# Binder variants against an ACT domain-containing protein from Alphaproteobacteria

Target sequence: MRAERLTPSTASVCSVETPSPVACFSIQADADPSVMPRVLELFAKRGMIPLRWHADLGGRRRDELTIDLQVDGLDRSKAEQIANAIRQMVAVVNVLTSEKSYA

Starting binder: MSKLERLRNKVLRFLDKKLRQYFPKIEIKISIYPPKDGEKSLLYRIFEVKGDSRLPVAFVLLEVDKNDNVIEEANGAEPGIELYEDIKKVLAQ

Structure prediction before any mutation:
Amino acid sequence: MRAERLTPSTASVCSVETPSPVACFSIQADADPSVMPRVLELFAKRGMIPLRWHADLGGRRRDELTIDLQVDGLDRSKAEQIANAIRQMVAVVNVLTSEKSYA
Amino acid sequence: MSKLERLRNKVLRFLDKKLRQYFPKIEIKISIYPPKDGEKSLLYRIFEVKGDSRLPVAFVLLEVDKNDNVIEEANGAEPGIELYEDIKKVLAQ
């Protein structure tokens, strides 16, 4: 009986990869101290660290919290899933998302 | 006027004109975030103004290299508002 065994013959020598999608989240919320930790937890439980995180308190009474963050390694479906989770938070007014594209 | 200032103003004027088609009163806030690896971030946040409240309706993010060329962009808006193709046209001018 003849046994045939095929080994992979192709070796990856140099991978020039398609750039990973960078998801951008623009989050507007009421100024509640729990918002930032809860948003970070959504990424932390997925083993993710945002590439950039910018937060500002605005408005006349410093009652408007904005968080603008970027995260690597999320496809569109996963990014929208996270955006929906953020939208469930009582203090969150809106979440807008996008992916970076090269200009 | 610097190249960065010209870019900032060009995009600002476009956003003001475009979004007033959808919202009679808007406010646009512009932030420049500190450099990372020589890049700057120029962020436009657009709010619909209704009486005393401001509701976030769109954003535009431009990543700008040390020569003030835009190298990446992202934009998002409320459903029914499309910015992508118009932003590309503005940046090409």
């Amino acid at each position: 009986m003849r046994a045939e065994r095929l080994t992979p013959s192709t070796a990856s020598v140099c991978s020039v990869e398609t750039p990973s999608p960078v998801a951008c989240f623009s989050i507007q919320a009421d100024a509640d101290p729990s918002v930032m930790p809860r948003v970070l937890e959504l990424f932390a439980k997925r083993g993710m660290i945002p590439l950039r995180w910018h937060a500002d308190l605005g408005g006349r009474r410093r009652d408007e919290l904005t968080i603008d963050l970027q995260v690597d390694g999320l496809d569109r479906s996963k990014a929208e899933q996270i955006a929906n989770a953020i939208r469930q938070m009582v203090a969150v007014v809106n979440v807008l998302t996008s992916e970076k594209s090269y200009a | 006027m610097s190249k960065l200032e010209r870019l900032r103003n060009k995009v600002l004027r476009f956003l003001d004109k475009k979004l007033r088609q959808y919202f009679p009163k808007i406010e646009i806030k512009i932030s420049i975030y500190p450099p990372k690896d020589g890049e700057k971030s120029l962020l436009y946040r657009i709010f619909e103004v209704k009486g005393d409240s401001r509701l976030p309706v769109a954003f535009v993010l431009l990543e700008v290299d040390k020569n003030d060329n835009v190298i990446e962009e992202a934009n998002g808006a409320e459903p029914g508002i499309e910015l992508y193709e118009d932003i590309k046209k503005v940046l090409a001018q």

All structures and binding effects described here were computed, and none was measured.

1. The first mutant combined L43I and N75V, and it scored above the starting binder, becoming the parent for subsequent edits. On binder strand 2, isoleucine lay against target Asp68 as leucine had, while on strand 4, Val75 kept the backbone hydrogen bond to target Ser98. Elsewhere, binder Lys29, Tyr33 and Phe47 picked up target Glu64, Asp68 and Gln28, respectively, and binder Arg45 lost its hydrogen bond to target Thr66. Both new side chains are β-branched and may suit their strands better, but neither can be credited alone.

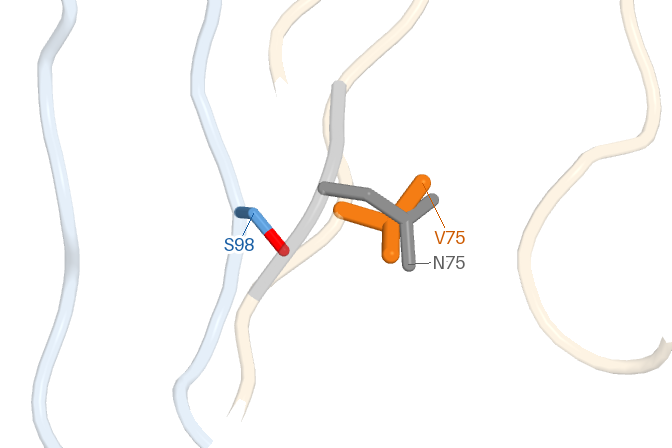
N75V beside target Ser98, with the old side chain gray, the new one orange and the target residue blue. Each close-up shows one of several predicted models, with close polar atoms joined by dashes; the text goes by what most predictions agree on, which may be fewer bonds.

2. L61S, on strand 3, sharply reduced predicted binding. The parent's Leu61 rested against target Lys100, whereas the mutant could not be placed reliably on the target. A small, polar serine probably cannot cover the aliphatic stretch of that lysine.

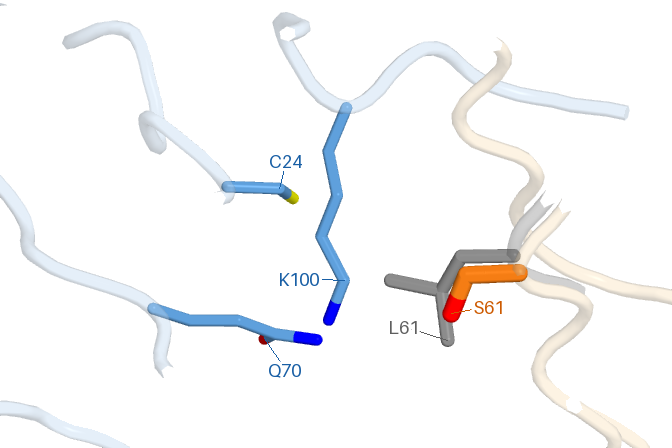
L61S with target Cys24, Gln70 and Lys100.

3. With K29R and E63W, the binder scored far below the parent. Binder Lys29 had paired with target Glu64, and Glu63, on strand 3, had formed salt bridges to target Arg52 and Lys100 and a hydrogen bond to target Gln70. No dependable complex emerged. Arginine preserves the charge at position 29, so the bulky, neutral tryptophan is the likelier cause, though the pair does not establish that.

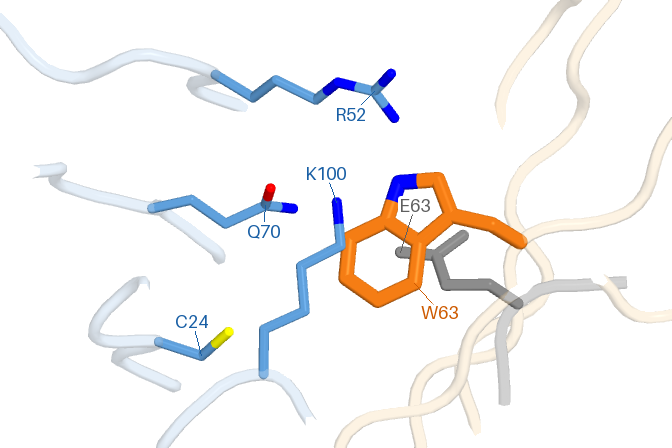
E63W among target Cys24, Arg52, Gln70 and Lys100.

4. E63N alone had a strongly negative predicted effect. Asparagine can still hydrogen-bond, but it is shorter than glutamate and uncharged, and the binder's placement became uncertain. The site between target Arg52 and Lys100 appears to need the carboxylate, its reach, or both.

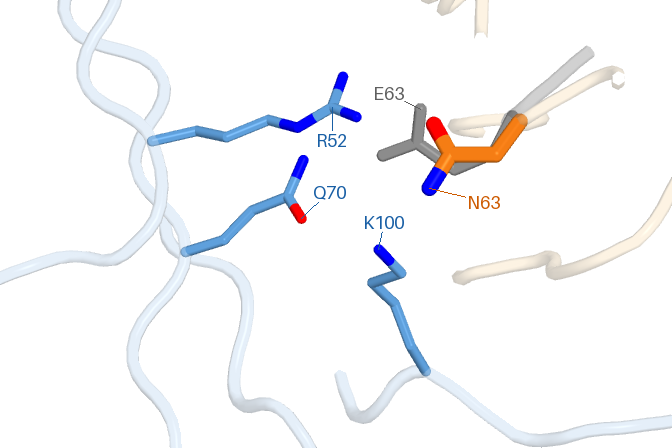
E63N with target Arg52, Gln70 and Lys100.

5. P35E, on strand 1, improved predicted binding and was carried forward. Proline had made no lasting contact, while glutamate lay along target Arg52, formed a salt bridge with it and hydrogen-bonded to target His54. Nearby, binder Tyr33 traded target Asp68 for Asp56. Another acid plausibly suits this basic patch, and removing proline may also have eased the strand's geometry.

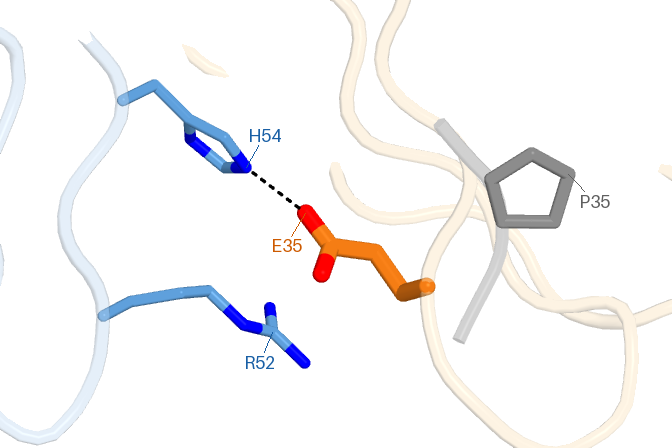
P35E beside target Arg52 and His54.

6. The mutant carrying E39K and R45E, both on strand 2, was much less likely to bind, by the model. Binder Glu39 had only grazed target Arg52, and lysine found no regular partner. Binder Arg45 had leaned on target Thr66 and paired with target Asp68, so glutamate put two negative charges close together. Binder Tyr33 also lost its hold on target Asp56. Repulsion at position 45 is a reasonable explanation, although the two reversals were not separated.

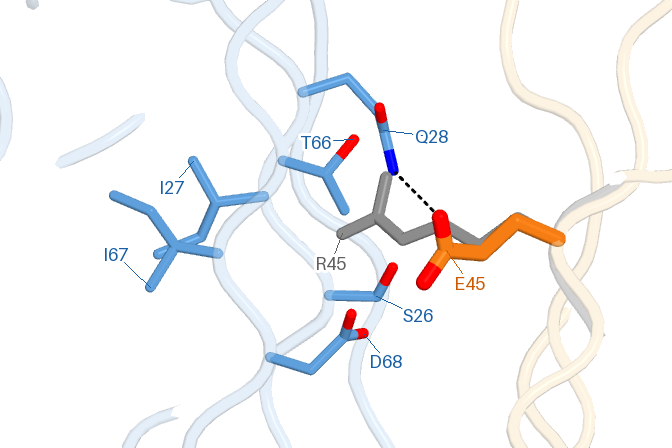
R45E facing target Ser26, Gln28, Thr66 and Asp68.

7. L61T scored far below the parent. Threonine gave up leucine's contact with target Lys100 and merely brushed target Gln70, and new contacts from binder Glu73 and Tyr84 to target Ser101 did not compensate. Taken with the serine result, this suggests that position 61 needs a longer, nonpolar side chain.

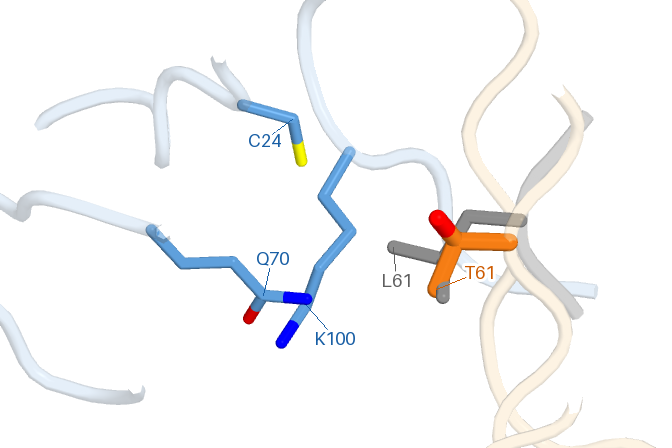
L61T with target Cys24, Gln70 and Lys100.

8. Predicted binding was greatly reduced by V70I with G76L. In the parent, loop residue Val70 sat against target Ala103, and Gly76, on strand 4, just reached target Thr97 and Ser98. The mutant gave no trustworthy arrangement to inspect. There may be no room for leucine in place of glycine, but the milder V70I cannot be excluded.

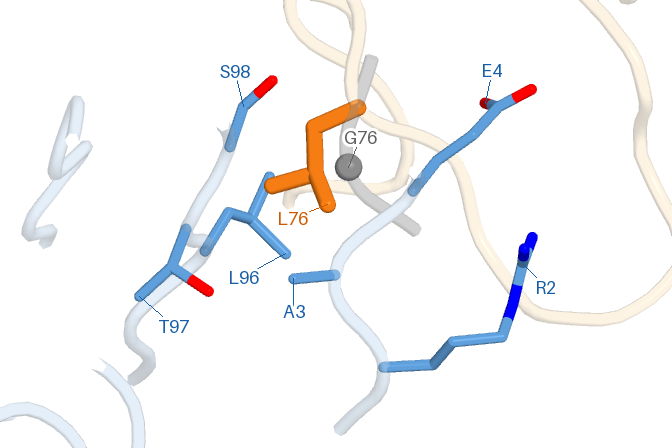
G76L near target Arg2 to Glu4 and Leu96 to Ser98.

9. Y33E, on strand 1, made the binder far less likely to bind, by the model. The tyrosine had lain across target His54 and Asp56, hydrogen-bonding to the latter, and without it no convincing complex formed. Glutamate presumably both removes the ring's surface and brings a like charge toward that aspartate.

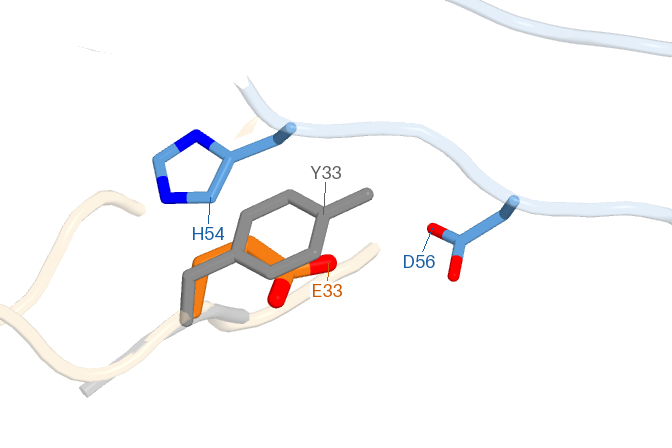
Y33E, overlaid on the parent's pose, with target His54 and Asp56.

10. For S41T with F59Q, the predicted effect was strongly negative. Binder Ser41 had been at the fringe of target Arg52 and His54, but Phe59, on strand 3, had covered target Cys24, Ser26, Leu96, Thr97 and Ser98. The mutant's binding mode was unresolved. Losing an aromatic ring that spanned two target strands seems the larger disturbance, though neither edit was tested alone.

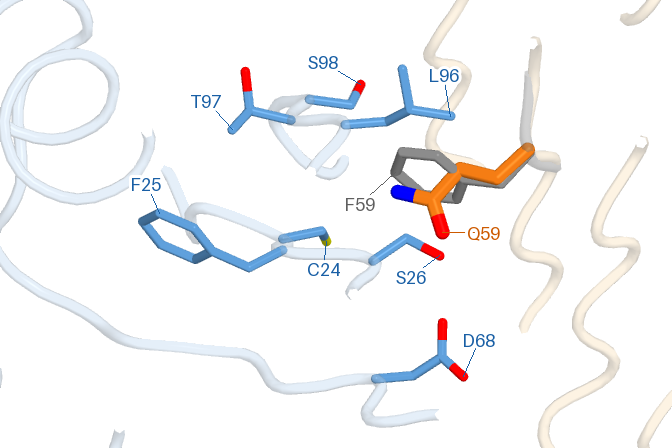
F59Q, overlaid on the parent's pose, with target Cys24, Ser26 and Leu96 to Ser98.

11. E63R with E73D also scored far below the parent, and could not be positioned with any certainty. Arginine would put a positive charge between target Arg52 and Lys100, an explanation consistent with the earlier losses at position 63. Binder Glu73 had paired its backbone with target Ser101, and aspartate, a poor strand former, may have added to the damage.

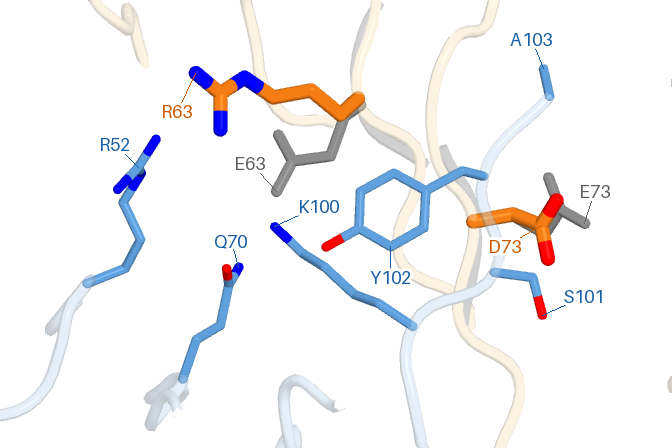
E63R and E73D with target Arg52, Gln70 and Lys100 to Ala103.

12. Together, R45F and E72Q reduced predicted binding severely. Each removed a charge used in a salt bridge, from binder Arg45 to target Asp68 and from binder Glu72 to target Lys100. With no reliable structure for the mutant, the contacts could not show which mattered more.

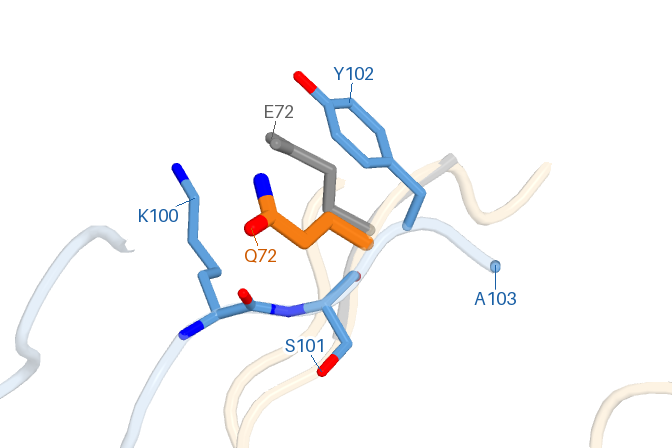
E72Q, overlaid on the parent's pose, with target Lys100 to Ala103.

13. E73F, on strand 4, had a positive predicted effect, and this mutant became the parent. The backbone hydrogen bond to target Ser101 survived, and where glutamate had rested only on target Ala103, the ring extended along Ser101, Tyr102 and Ala103. Binder Tyr84 also met target Ser101. Broader coverage of the target's C-terminal tail probably accounts for the gain.

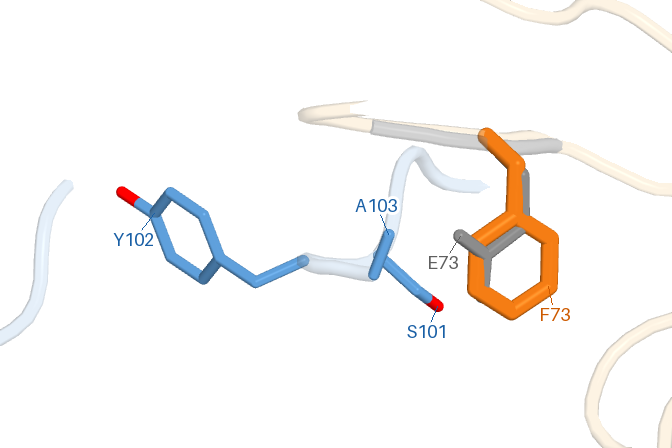
E73F beside target Ser101, Tyr102 and Ala103.

14. A74K, one residue along, scored far below the new parent. Alanine had been tucked against target Lys100, whereas lysine reached target Val22 and Cys24 and hydrogen-bonded to Ser20. The binder shifted, costing Leu61 and Glu63 their interactions with target Lys100, and Val70 its contact with target Ala103. The long side chain apparently could not fit without displacing more valuable contacts.

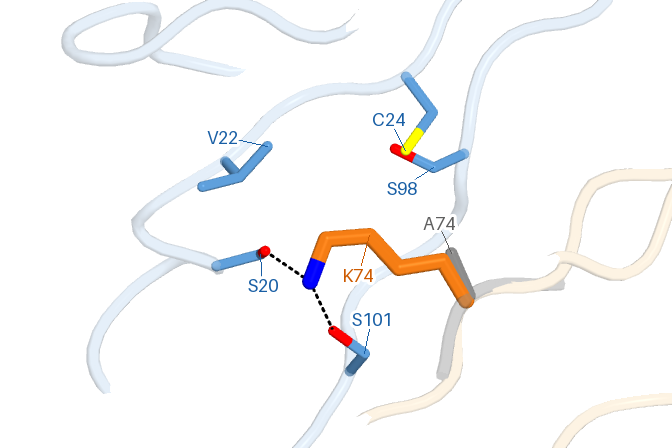
A74K, with the parent overlaid on the mutant's pose, near target Ser20, Val22 and Cys24.

15. P56L with E72Q was more likely to bind, by the model, and both edits were kept. On strand 3, Pro56 had touched target Gln28, Val93 and Asn94. Leucine instead settled against target Ser26, Gln28 and Leu96, keeping the backbone hydrogen bond to Asn94 and adding one to Gln28. Its binder neighbours Arg54 and Leu55 gained contacts with target Gln28 and Asn94, respectively, suggesting a better seated strand. Binder Gln72 lost the salt bridge to target Lys100 but stayed against the tail.

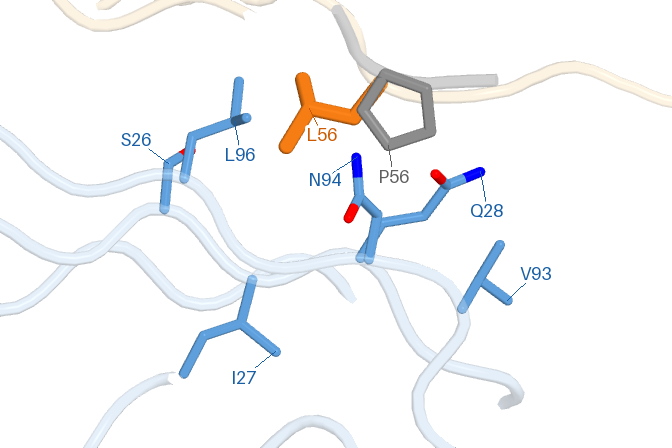
P56L with target Ser26, Gln28, Val93, Asn94 and Leu96.

16. The reversion Q72E left predicted binding essentially unchanged, and the parent retained glutamine. The salt bridge to target Lys100 returned, while binder Glu63 lost some packing against that same lysine. Charge at position 72 therefore seems dispensable, which points to P56L as the source of the preceding gain and to R45F as the main liability in mutant 12.

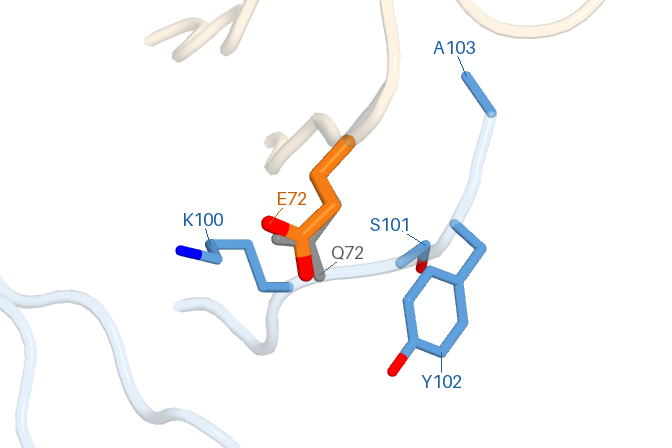
Q72E beside target Lys100 to Ala103.

17. E78A with Y84E scored about level with the parent and was not carried forward. In a binder loop, Glu78 had hydrogen-bonded to target Asn94 and touched Leu96; on helix 2, Tyr84 had rested on and hydrogen-bonded to target Ser101. Their replacements made only glancing contacts, and binder Leu61 and Ala74 eased away from target Lys100. The contacts do not explain why these losses cost so little.

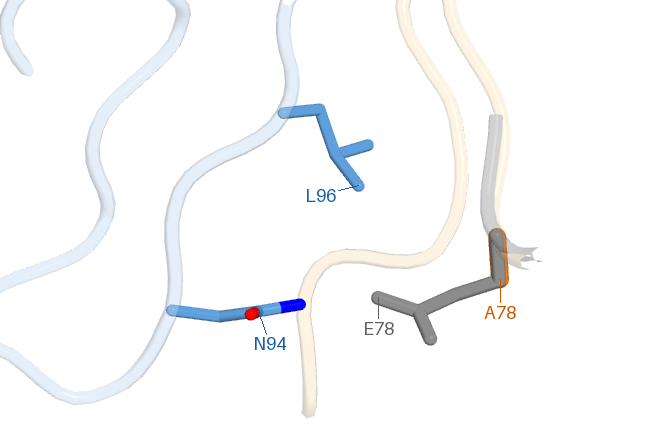
E78A with target Asn94 and Leu96.

18. The predicted effect of R54Y with Q72Y was neutral, so the parent stood. On strand 3, Tyr54 kept the backbone hydrogen bond to target Gln28 but lost arginine's salt bridge to target Glu64, which binder Lys29 took up, perhaps in compensation. Binder Tyr72 met the same tail residues as glutamine had, another sign of a tolerant position.

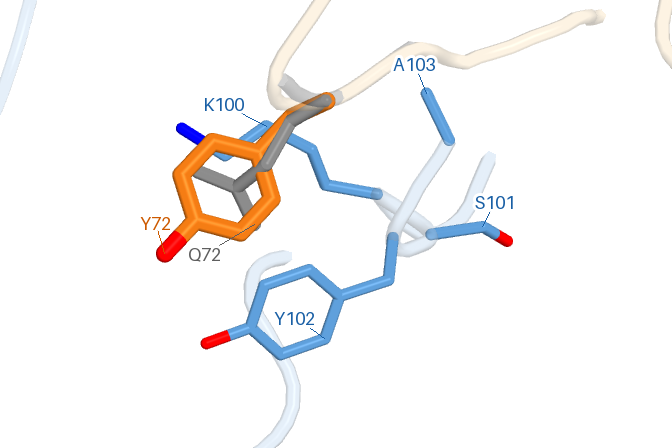
Q72Y beside target Lys100 to Ala103.

The best design overall was mutant 15, which carried P35E, L43I, P56L, E72Q, E73F and N75V. It scored far above the starting binder, and its interface was predicted with confidence.

Final binder: MSKLERLRNKVLRFLDKKLRQYFPKIEIKISIYPEKDGEKSLIYRIFEVKGDSRLLVAFVLLEVDKNDNVIQFAVGAEPGIELYEDIKKVLAQ

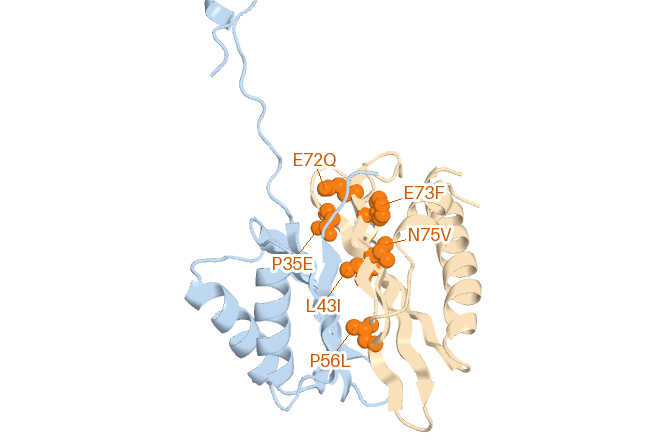
The final complex, with the target pale blue, the binder pale orange and the side chains that differ from the start as orange spheres.

Against this target, the predictions favor a binder that covers the exposed strands and pairs with the C-terminal tail, here through the backbones of binder Ile71 and Phe73. They favor substantial nonpolar side chains at four binder positions: Leu56 near target Leu96, Phe59 over the patch around target Cys24, Leu61 against target Lys100, and Phe73 along the tail. The preferred charges complement the target's, with binder Glu63 between target Arg52 and Lys100, binder Glu35 beside target Arg52, and binder Arg45 opposite target Asp68. Binder Tyr33 offers both a ring for target His54 and a hydroxyl for target Asp56. The evidence for Phe59 and Arg45 comes from paired edits and is less direct.

The predictions disfavor losing the acid at binder position 63, introducing one at 33 or probably 45, and putting a small polar residue at 61. They also argue for keeping position 74 small, and possibly 76. Position 72 accepted glutamate, glutamine and tyrosine, and positions 54, 78 and 84 tolerated the replacements tried, so these appear to offer the most freedom.